The target is a polymerase nucleotidyl transferase domain-containing protein from the Bacteroidota/Chlorobiota group.

Target sequence: MSTKDEILSQLQQVKPVLVSEYGLKRIGLFGSFARNEQNNESDIDIIIEIAEPNFSSFAGTLILLEKVLGKKVDLVRKHSKMRKSLVDRIEKEVIYV

Starting minibinder sequence: SEEEEKERLKKYRDEFIFVFKRFRDRVQKKLRETERRDDEEAKRAIFQLKEIIEFIDEAIKNPPSFSPRTFDELFDIVLEAMMDVVQ

Folding the sequences together gives this model.
């Protein structure tokens, strides 16, 4: 089972590729893995910001993240229409790399 | 060339199906969690979650005519709907 620190290290390593290929601005881990509450069925919760978001940048980021992490990823893209309560909950626990 | 464009459009279709299946998994997980509750808010959320799953399933079964803009439009619709009920 992957740990929080292992995932954060993998995110740090892949971040430059995501920046150059998909315009990534920020990437953070949240959810059960960030809280060390994951189990064997937990998906990895990741939040991103992309400079010029579109479907291709989202899809490419998701595909590469799942390949690198070897687990399903619940990918959230931060955007202006997100509910404030959700943003606040994520920001309380998110760990950006 | 036409062959390069056909390959690019096939890639978009495959990526669309992949992403929407991941969205479906997320909505399905939230549905199972919400079905453990019996209050009126849960009942309303269950109905909305099932509607999103049906929309996703139809989009996967009948993907739109392939252009990047059509995929962006469907992506935004599903993302917006998920914000209302999954989060």
């Amino acid at each position: 089972m992957s740990t929080k620190d292992e995932i954060l290290s993998q995110l740090q390593q892949v971040k430059p590729v995501l920046v150059s290929e998909y315009g990534l601005k920020r990437i953070g881990l949240f959810g059960s893995f960030a809280r060390n509450e994951q189990n064997n069925e937990s998906d990895i919760d990741i939040i991103i910001e992309i400079a010029e978001p579109n479907f291709s940048s989202f899809a490419g980021t998701l595909i590469l993240l799942e390949k690198v992490l070897g687990k399903k990823v619940d990918l959230v893209r931060k955007h202006s229409k997100m509910r404030k309560s959700l943003v606040d909950r994520i920001e309380k626990e998110v760990i950006y790399v | 060339s036409e062959e390069e464009e056909k390959e690019r459009l096939k890639k978009y279709r495959d990526e669309f199906i992949f992403v929407f299946k991941r969205f479906r998994d997320r909505v399905q997980k939230k549905l199972r969690e919400t079905e453990r509750r019996d209050d009126e808010e849960a009942k309303r959320a269950i109905f909305q979650l099932k509607e999103i799953i049906e929309f996703i399933d139809e989009a996967i079964k009948n993907p739109p005519s392939f252009s990047p803009r059509t995929f962006d439009e469907l992506f935004d619709i599903v993302l917006e709907a998920m914000m209302d009920v999954v989060q």

Every structure and binding change described here is a computational prediction, and none has been measured.

## Trial 1: E15Y

Applied to the starting design, our first reference, E15Y is predicted to disfavor binding. On the binder's first helix, E15 rests against the target's F55, A59 and I63. Tyrosine might seem a natural partner for these hydrophobic residues, but the variant cannot be placed on the target with confidence. The ring may be too bulky for the site. The reference keeps E15.

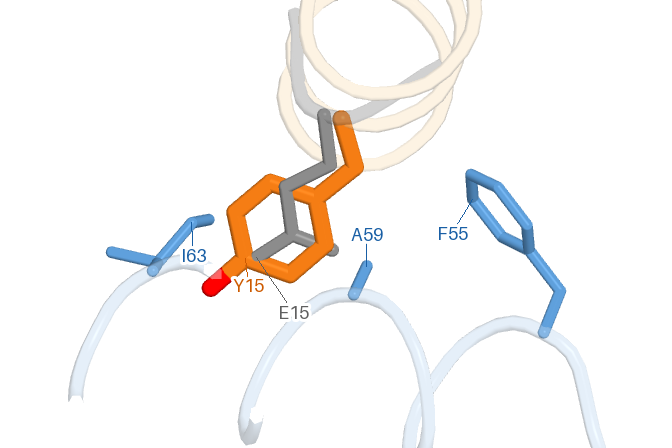
E15Y beside target F55, A59 and I63, with the old side chain in gray, the new one in orange and target residues in blue. Each close-up shows one of several predicted models, with close polar atoms joined by dashes; a bond that most other predictions lack is treated as absent in the text.

## Trial 2: E15D

E15D is a predicted gain for binding. Aspartate keeps the negative charge but is one carbon shorter. It still lies against target F55 and I63, while the contact with A59 disappears. No new interaction accounts for the gain, so a compact side chain may simply fit better here. This variant becomes the reference.

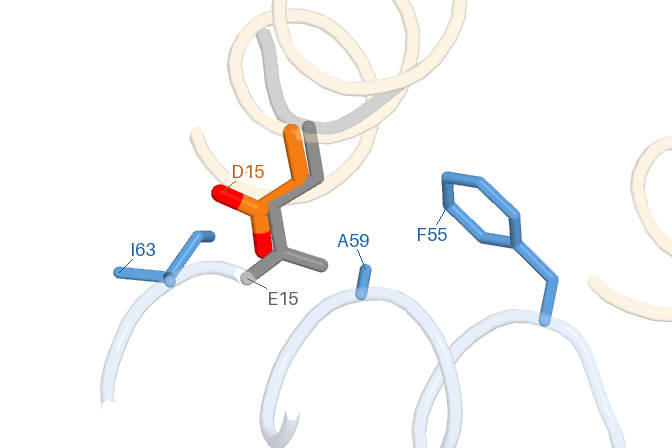
E15D with target F55, A59 and I63.

## Trial 3: V19R/D72N/Q87E

The variant V19R/D72N/Q87E shows a large loss in predicted affinity. In the reference, binder V19 sits against target F55, F58 and A59. D72, on the binder's third helix, hydrogen-bonds to the backbone of F55, and the terminal Q87 touches target L86 and makes a backbone hydrogen bond with R89.

The variant has no reliable binding pose. A long, charged arginine in valine's hydrophobic site is a plausible cause, but the three mutations cannot be separated. None is kept.

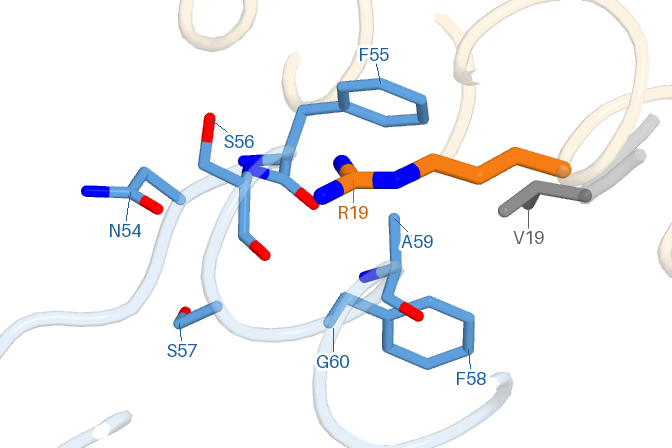
V19R, with the variant laid onto the earlier design's pose, near target F55, F58 and A59.

## Trial 4: D15E/K29Y/E80H

D15E/K29Y/E80H gives a much worse binder in the model. Binder D15 contacts target F55 and I63, K29 on the first helix has no consistent partner, and E80 on the third only grazes target K81. After mutation, the binder's placement is uncertain.

D15E alone would restore the starting design, which does have a defined pose, so the other mutations probably contribute. The old contacts do not show how. The reference stands.

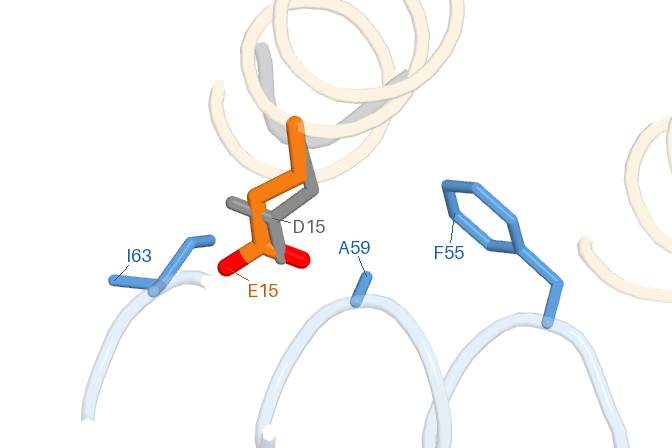
D15E with target F55, A59 and I63.

## Trial 5: R26V

Introduced into the reference, R26V is expected to disfavor binding. Binder R26 extends from the first helix to lie against target D74 and hydrogen-bond to the backbone of L75. Valine still touches D74 but cannot make that bond. Losing it, along with a positive charge beside an acidic residue, probably explains the decline. R26 stays.

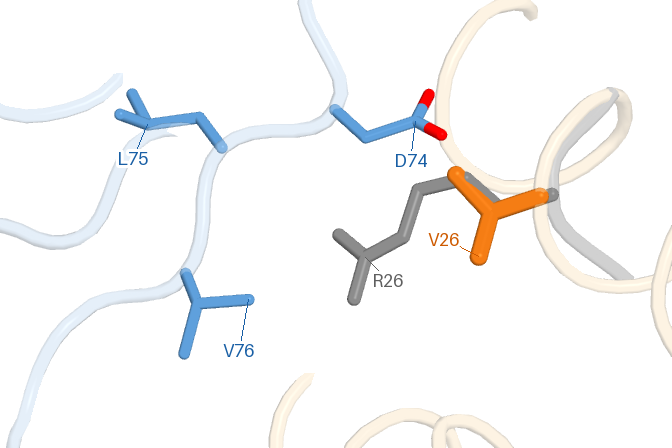
R26V with target D74, L75 and V76.

## Trial 6: V19I

V19I is a large computed loss for binding. Isoleucine adds just one carbon to the valine that nestles against target F55, F58 and A59, yet the model no longer finds a convincing pose. Both side chains are hydrophobic and branched, which suggests that space is the limit. Even a conservative mutation can be costly in a snug site. The reference keeps V19.

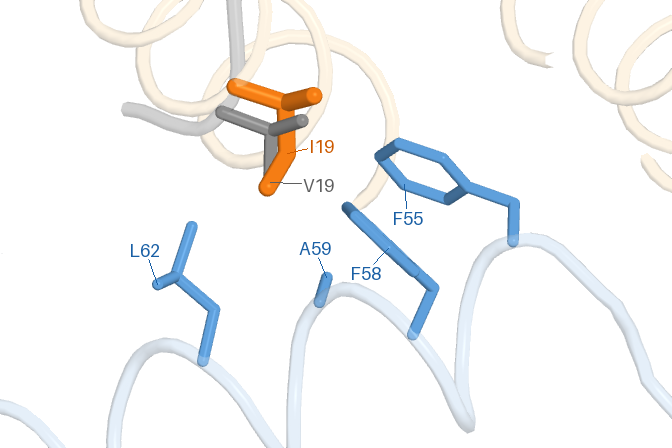
V19I among target F55, F58, A59 and L62.

## Trial 7: F23N

With the variant F23N, predicted affinity falls. Binder F23, one helical turn beyond V19, meets the ring of target F58. The smaller, polar asparagine has no lasting target contact, and the binder shifts.

In the new pose, binder D15 hydrogen-bonds to target S56, and binder F71 packs against F55 and F58. However, D15 leaves target I63, binder R22 stops packing against target K72, and R26 loses its bond to L75. The aromatic pair seems to help hold the whole helix in position, and F23 is retained.

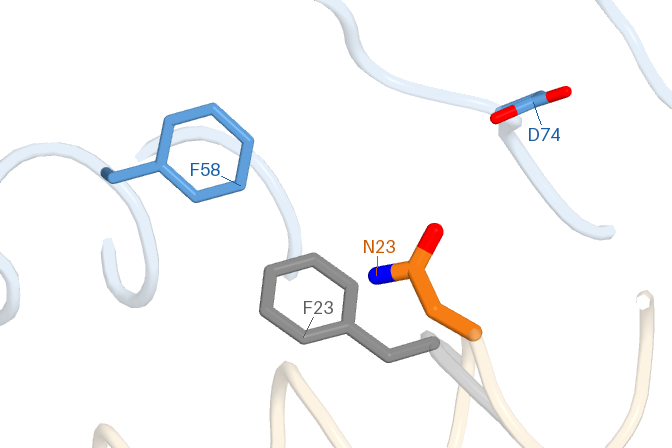
F23N with target F58 and D74.

## Trial 8: Y12M

Y12M makes a better binder, by prediction. Y12, on the binder's first helix, leans on target F55, whereas methionine only brushes F55 and S56. The contacts do not explain the gain, although a flexible side chain may be easier to accommodate than a rigid ring. M12 joins D15 in the new reference.

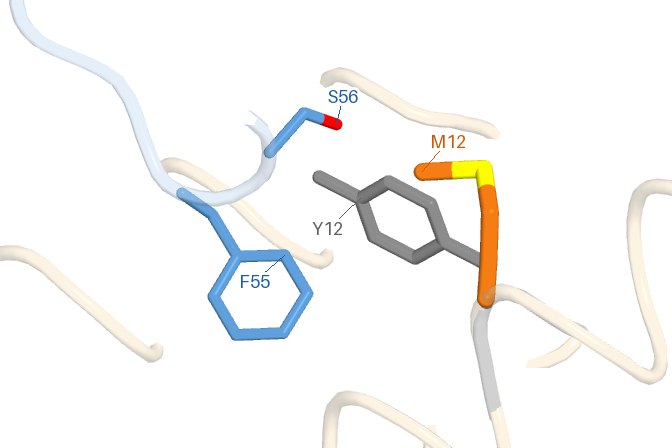
Y12M beside target F55 and S56.

## Trial 9: F75Y

Applied to the reference, F75Y is binding-neutral in the model. On the binder's third helix, either ring contacts target N54, F55 and F58, so the added hydroxyl appears to be tolerated. Elsewhere, binder R26 gains a salt bridge with target D74, without a net benefit. The reference keeps F75.

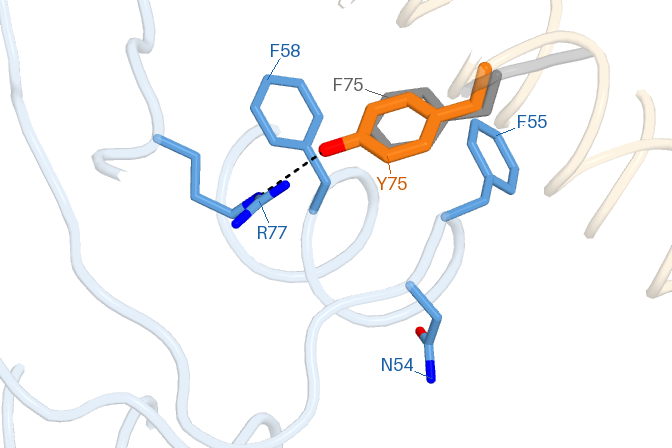
F75Y with target N54, F55, F58 and R77.

## Trial 10: R26E

R26E is a large predicted loss for binding. It replaces the arginine that contacts target D74 and the L75 backbone with an acid, and no dependable pose remains. Glutamate cannot donate arginine's hydrogen bond and would probably be repelled by D74. This fits the milder loss with valine, which removes the positive charge without reversing it. R26 stays.

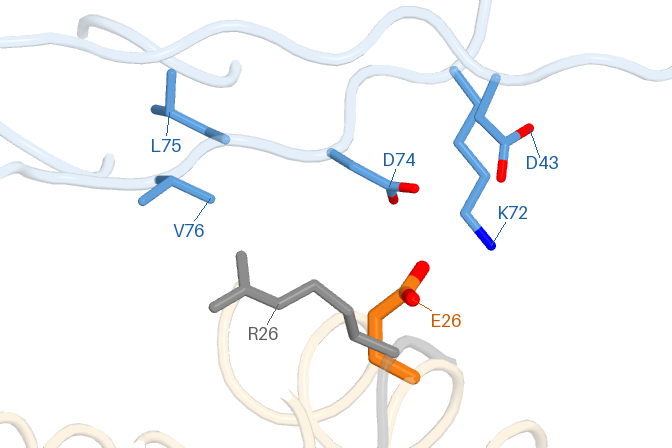
R26E near target D43, K72, D74, L75 and V76.

## Trial 11: Q87H

The variant Q87H leaves predicted affinity about level. In the current reference, the binder's terminal Q87 touches target L86. Histidine keeps that contact, reaches V76 and makes a backbone hydrogen bond with R89. Meanwhile, binder M83 loses its contact with target H79. These changes may offset each other, and the mutation is not carried forward.

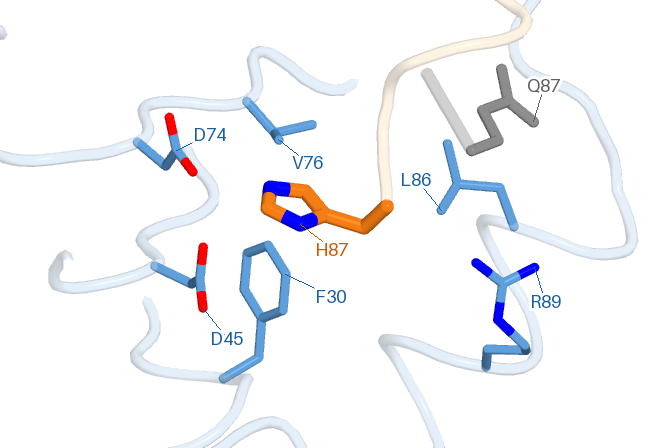
Q87H, with the old binder laid onto the new pose, near target V76, L86 and R89.

## Trial 12: L79E

L79E yields a better predicted binder. On the binder's third helix, L79 makes only glancing contact with target R77. Glutamate forms a salt bridge with that arginine, and the neighboring binder E80 now settles against target K81. The gain probably comes from giving a positively charged target residue a complementary partner. This variant becomes the reference.

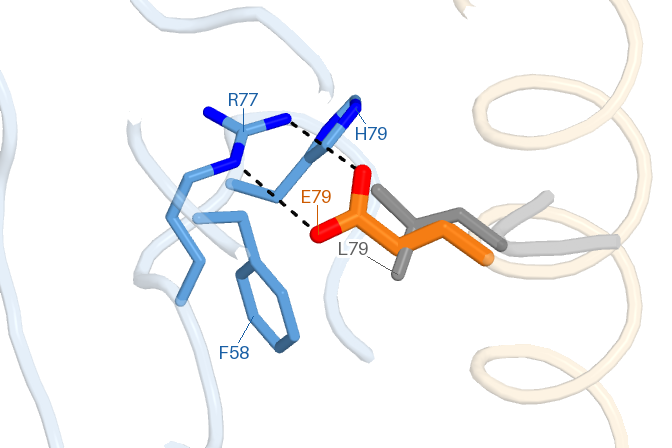
L79E with target F58, R77 and H79.

## Trial 13: F71Q

Added to the reference, F71Q is expected to be binding-neutral. Glutamine contacts target F55 from the binder's third helix, as phenylalanine does. Binder F75 picks up target N54, while D15 loses touch with F55. Position 71 apparently does not need an aromatic ring, but with no advantage to the mutation, F71 remains.

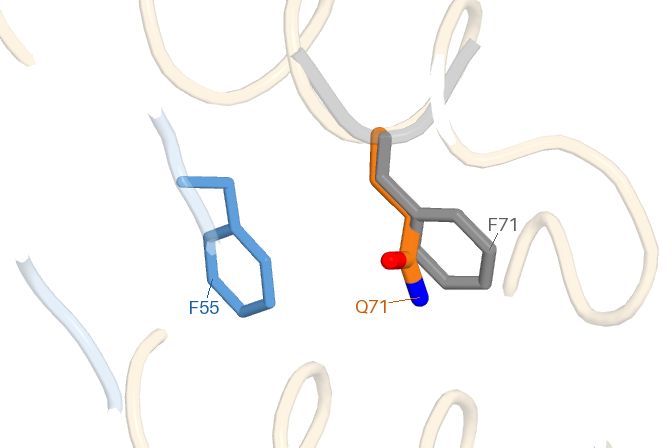
F71Q beside target F55.

## Trial 14: D15N

D15N is binding-neutral by prediction. Asparagine is close to aspartate in size and keeps the contacts with target F55 and I63, while binder F75 gains one with N54. Removing the charge makes little difference, which suggests that aspartate's advantage over glutamate lies in its shorter length. The reference keeps D15.

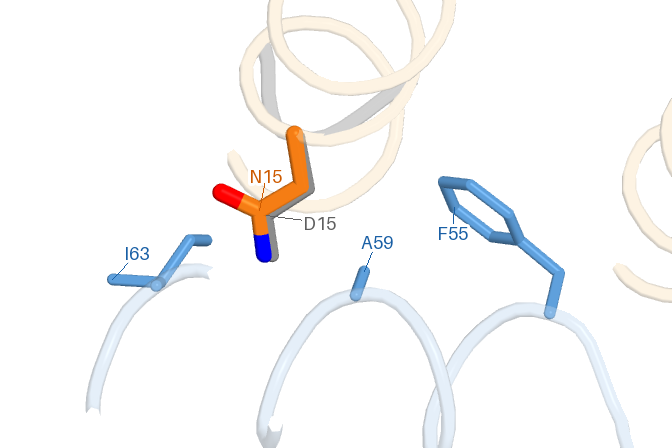
D15N with target F55, A59 and I63.

## Trial 15: F23M/D25E/E79I

For the variant F23M/D25E/E79I, predicted affinity drops sharply. On the binder's first helix, E25 preserves the salt bridge that D25 makes with target K72. Methionine at 23, however, loses the contact with target F58. Isoleucine at 79 gives up the salt bridge with target R77 and scarcely reaches H79.

Both losses agree with the earlier single mutations at 23 and 79, though their shares of this decline are unknown. The reference is unchanged.

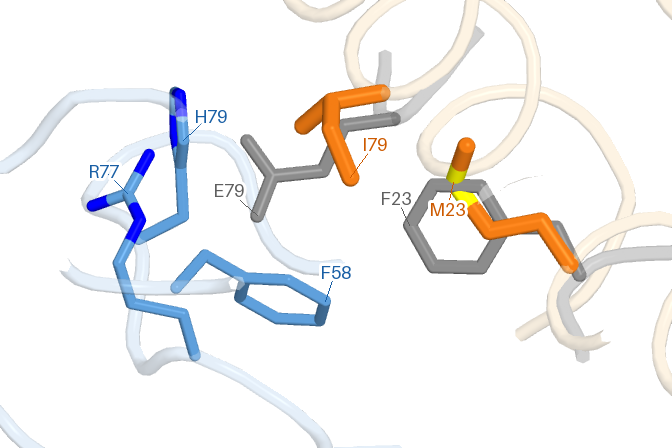
E79I and F23M with target F58, R77 and H79.

## Trial 16: D15Y

D15Y produces a much worse binder in the model. This time the tyrosine variant has a defined pose, with Y15 touching target F55 and I63 as aspartate does, and binder F75 adding a contact with N54. The contacts alone do not explain the loss. Crowding would fit the whole series at position 15: aspartate and asparagine do best, the longer glutamate does less well, and tyrosine loses in both backgrounds. D15 stays.

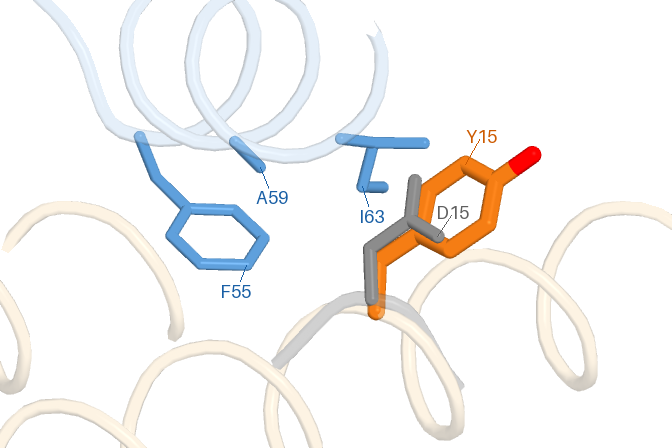
D15Y with target F55, A59 and I63.

## Trial 17: F18R/R22D/Q87F

Applied to the reference, F18R/R22D/Q87F is computed to disfavor binding. On the binder's first helix, F18 covers target L62 and I63, while R22 lies against L62 and K72 and forms a salt bridge with E66. In the variant, R18 keeps I63 and takes over the bridge to E66, but neither position holds on to L62. D22 also places a negative charge near E66.

At the terminus, F87 keeps target L86 and adds V76 and a backbone hydrogen bond with R83. Binder E79 also gains target H79. Charge repulsion and lost packing plausibly outweigh these additions, although no mutation is tested alone. All three are dropped.

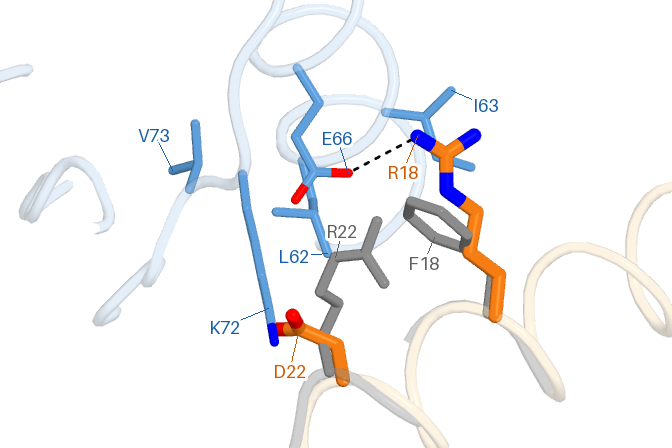
R22D and F18R with target L62, I63, E66 and K72.

## Trial 18: D76N/D84R/Q87L

D76N/D84R/Q87L is a predicted gain for binding. On the binder's third helix, position 76 has no regular target contact before or after. D84 has a backbone hydrogen bond with target R83, whereas R84 only skims that residue. The terminal L87 keeps target L86, adds V76 and makes backbone hydrogen bonds with R83 and R89. Elsewhere, binder R26 loses its contacts with target D74 and L75.

Leucine suits the hydrophobic V76 and L86, and removing two acids may help near a basic stretch of the target. Still, histidine also reaches V76 without a gain, and no single mutation can be credited. All three are carried forward.

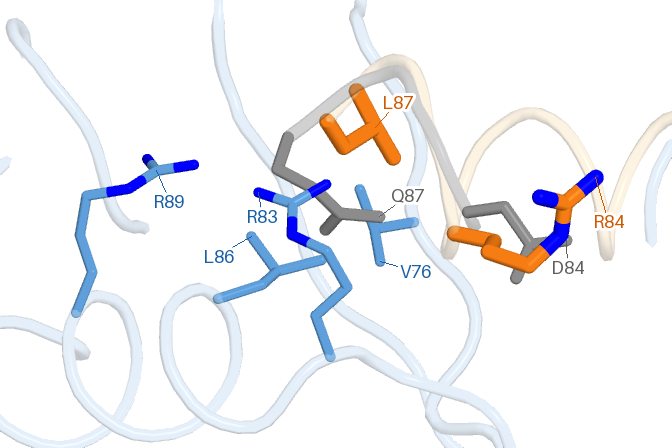
Q87L and D84R with target V76, R83, L86 and R89.

## The final design

The best design overall is the variant from trial 18, which carries Y12M/E15D/D76N/L79E/D84R/Q87L. Its interface is modelled with confidence, and it is predicted to bind far better than the starting design.

Final sequence: SEEEEKERLKKMRDDFIFVFKRFRDRVQKKLRETERRDDEEAKRAIFQLKEIIEFIDEAIKNPPSFSPRTFDELFNIVEEAMMRVVL

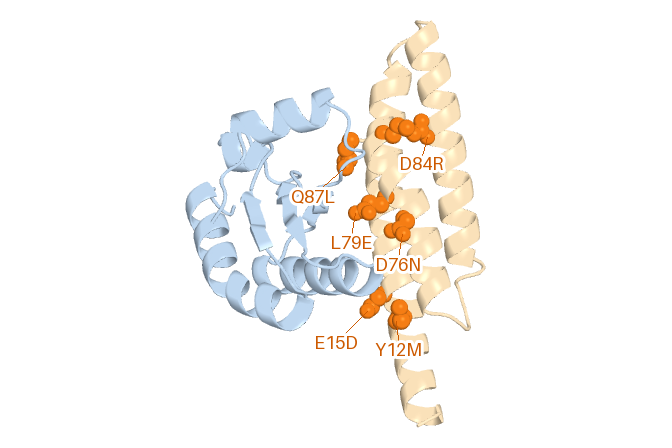
The whole final complex, with the target in pale blue, the binder in pale orange and the side chains that differ from the start as orange spheres.

## What this target wants from a binder

The predictions favor a closely fitted hydrophobic core over target F55, F58, A59, L62 and I63, supplied by binder F16, F18, V19, F23 and F75. Valine at 19 and phenylalanine at 23 appear especially important. Position 15 does best with a short aspartate or asparagine, and methionine is preferred to tyrosine at 12. There is more freedom at 71, which accepts glutamine, and at 75, which accepts tyrosine. Binder D72 adds a hydrogen bond to the F55 backbone.

Around this core, the predictions favor complementary charges: binder R22 with target E66, an acid at 25 with target K72, and E79 with target R77. Of these, only the last is supported by a single mutation. Arginine is the best residue tried at 26, although its contacts are absent from the final model. Toward the terminus, binder M83 packs against target H79 and M82, and L87 against V76 and L86, with leucine's own contribution unresolved.

The changes to avoid, on these predictions, are extra bulk at 15 or 19, loss of the ring at 23, and an acid facing target D74 or, less certainly, E66.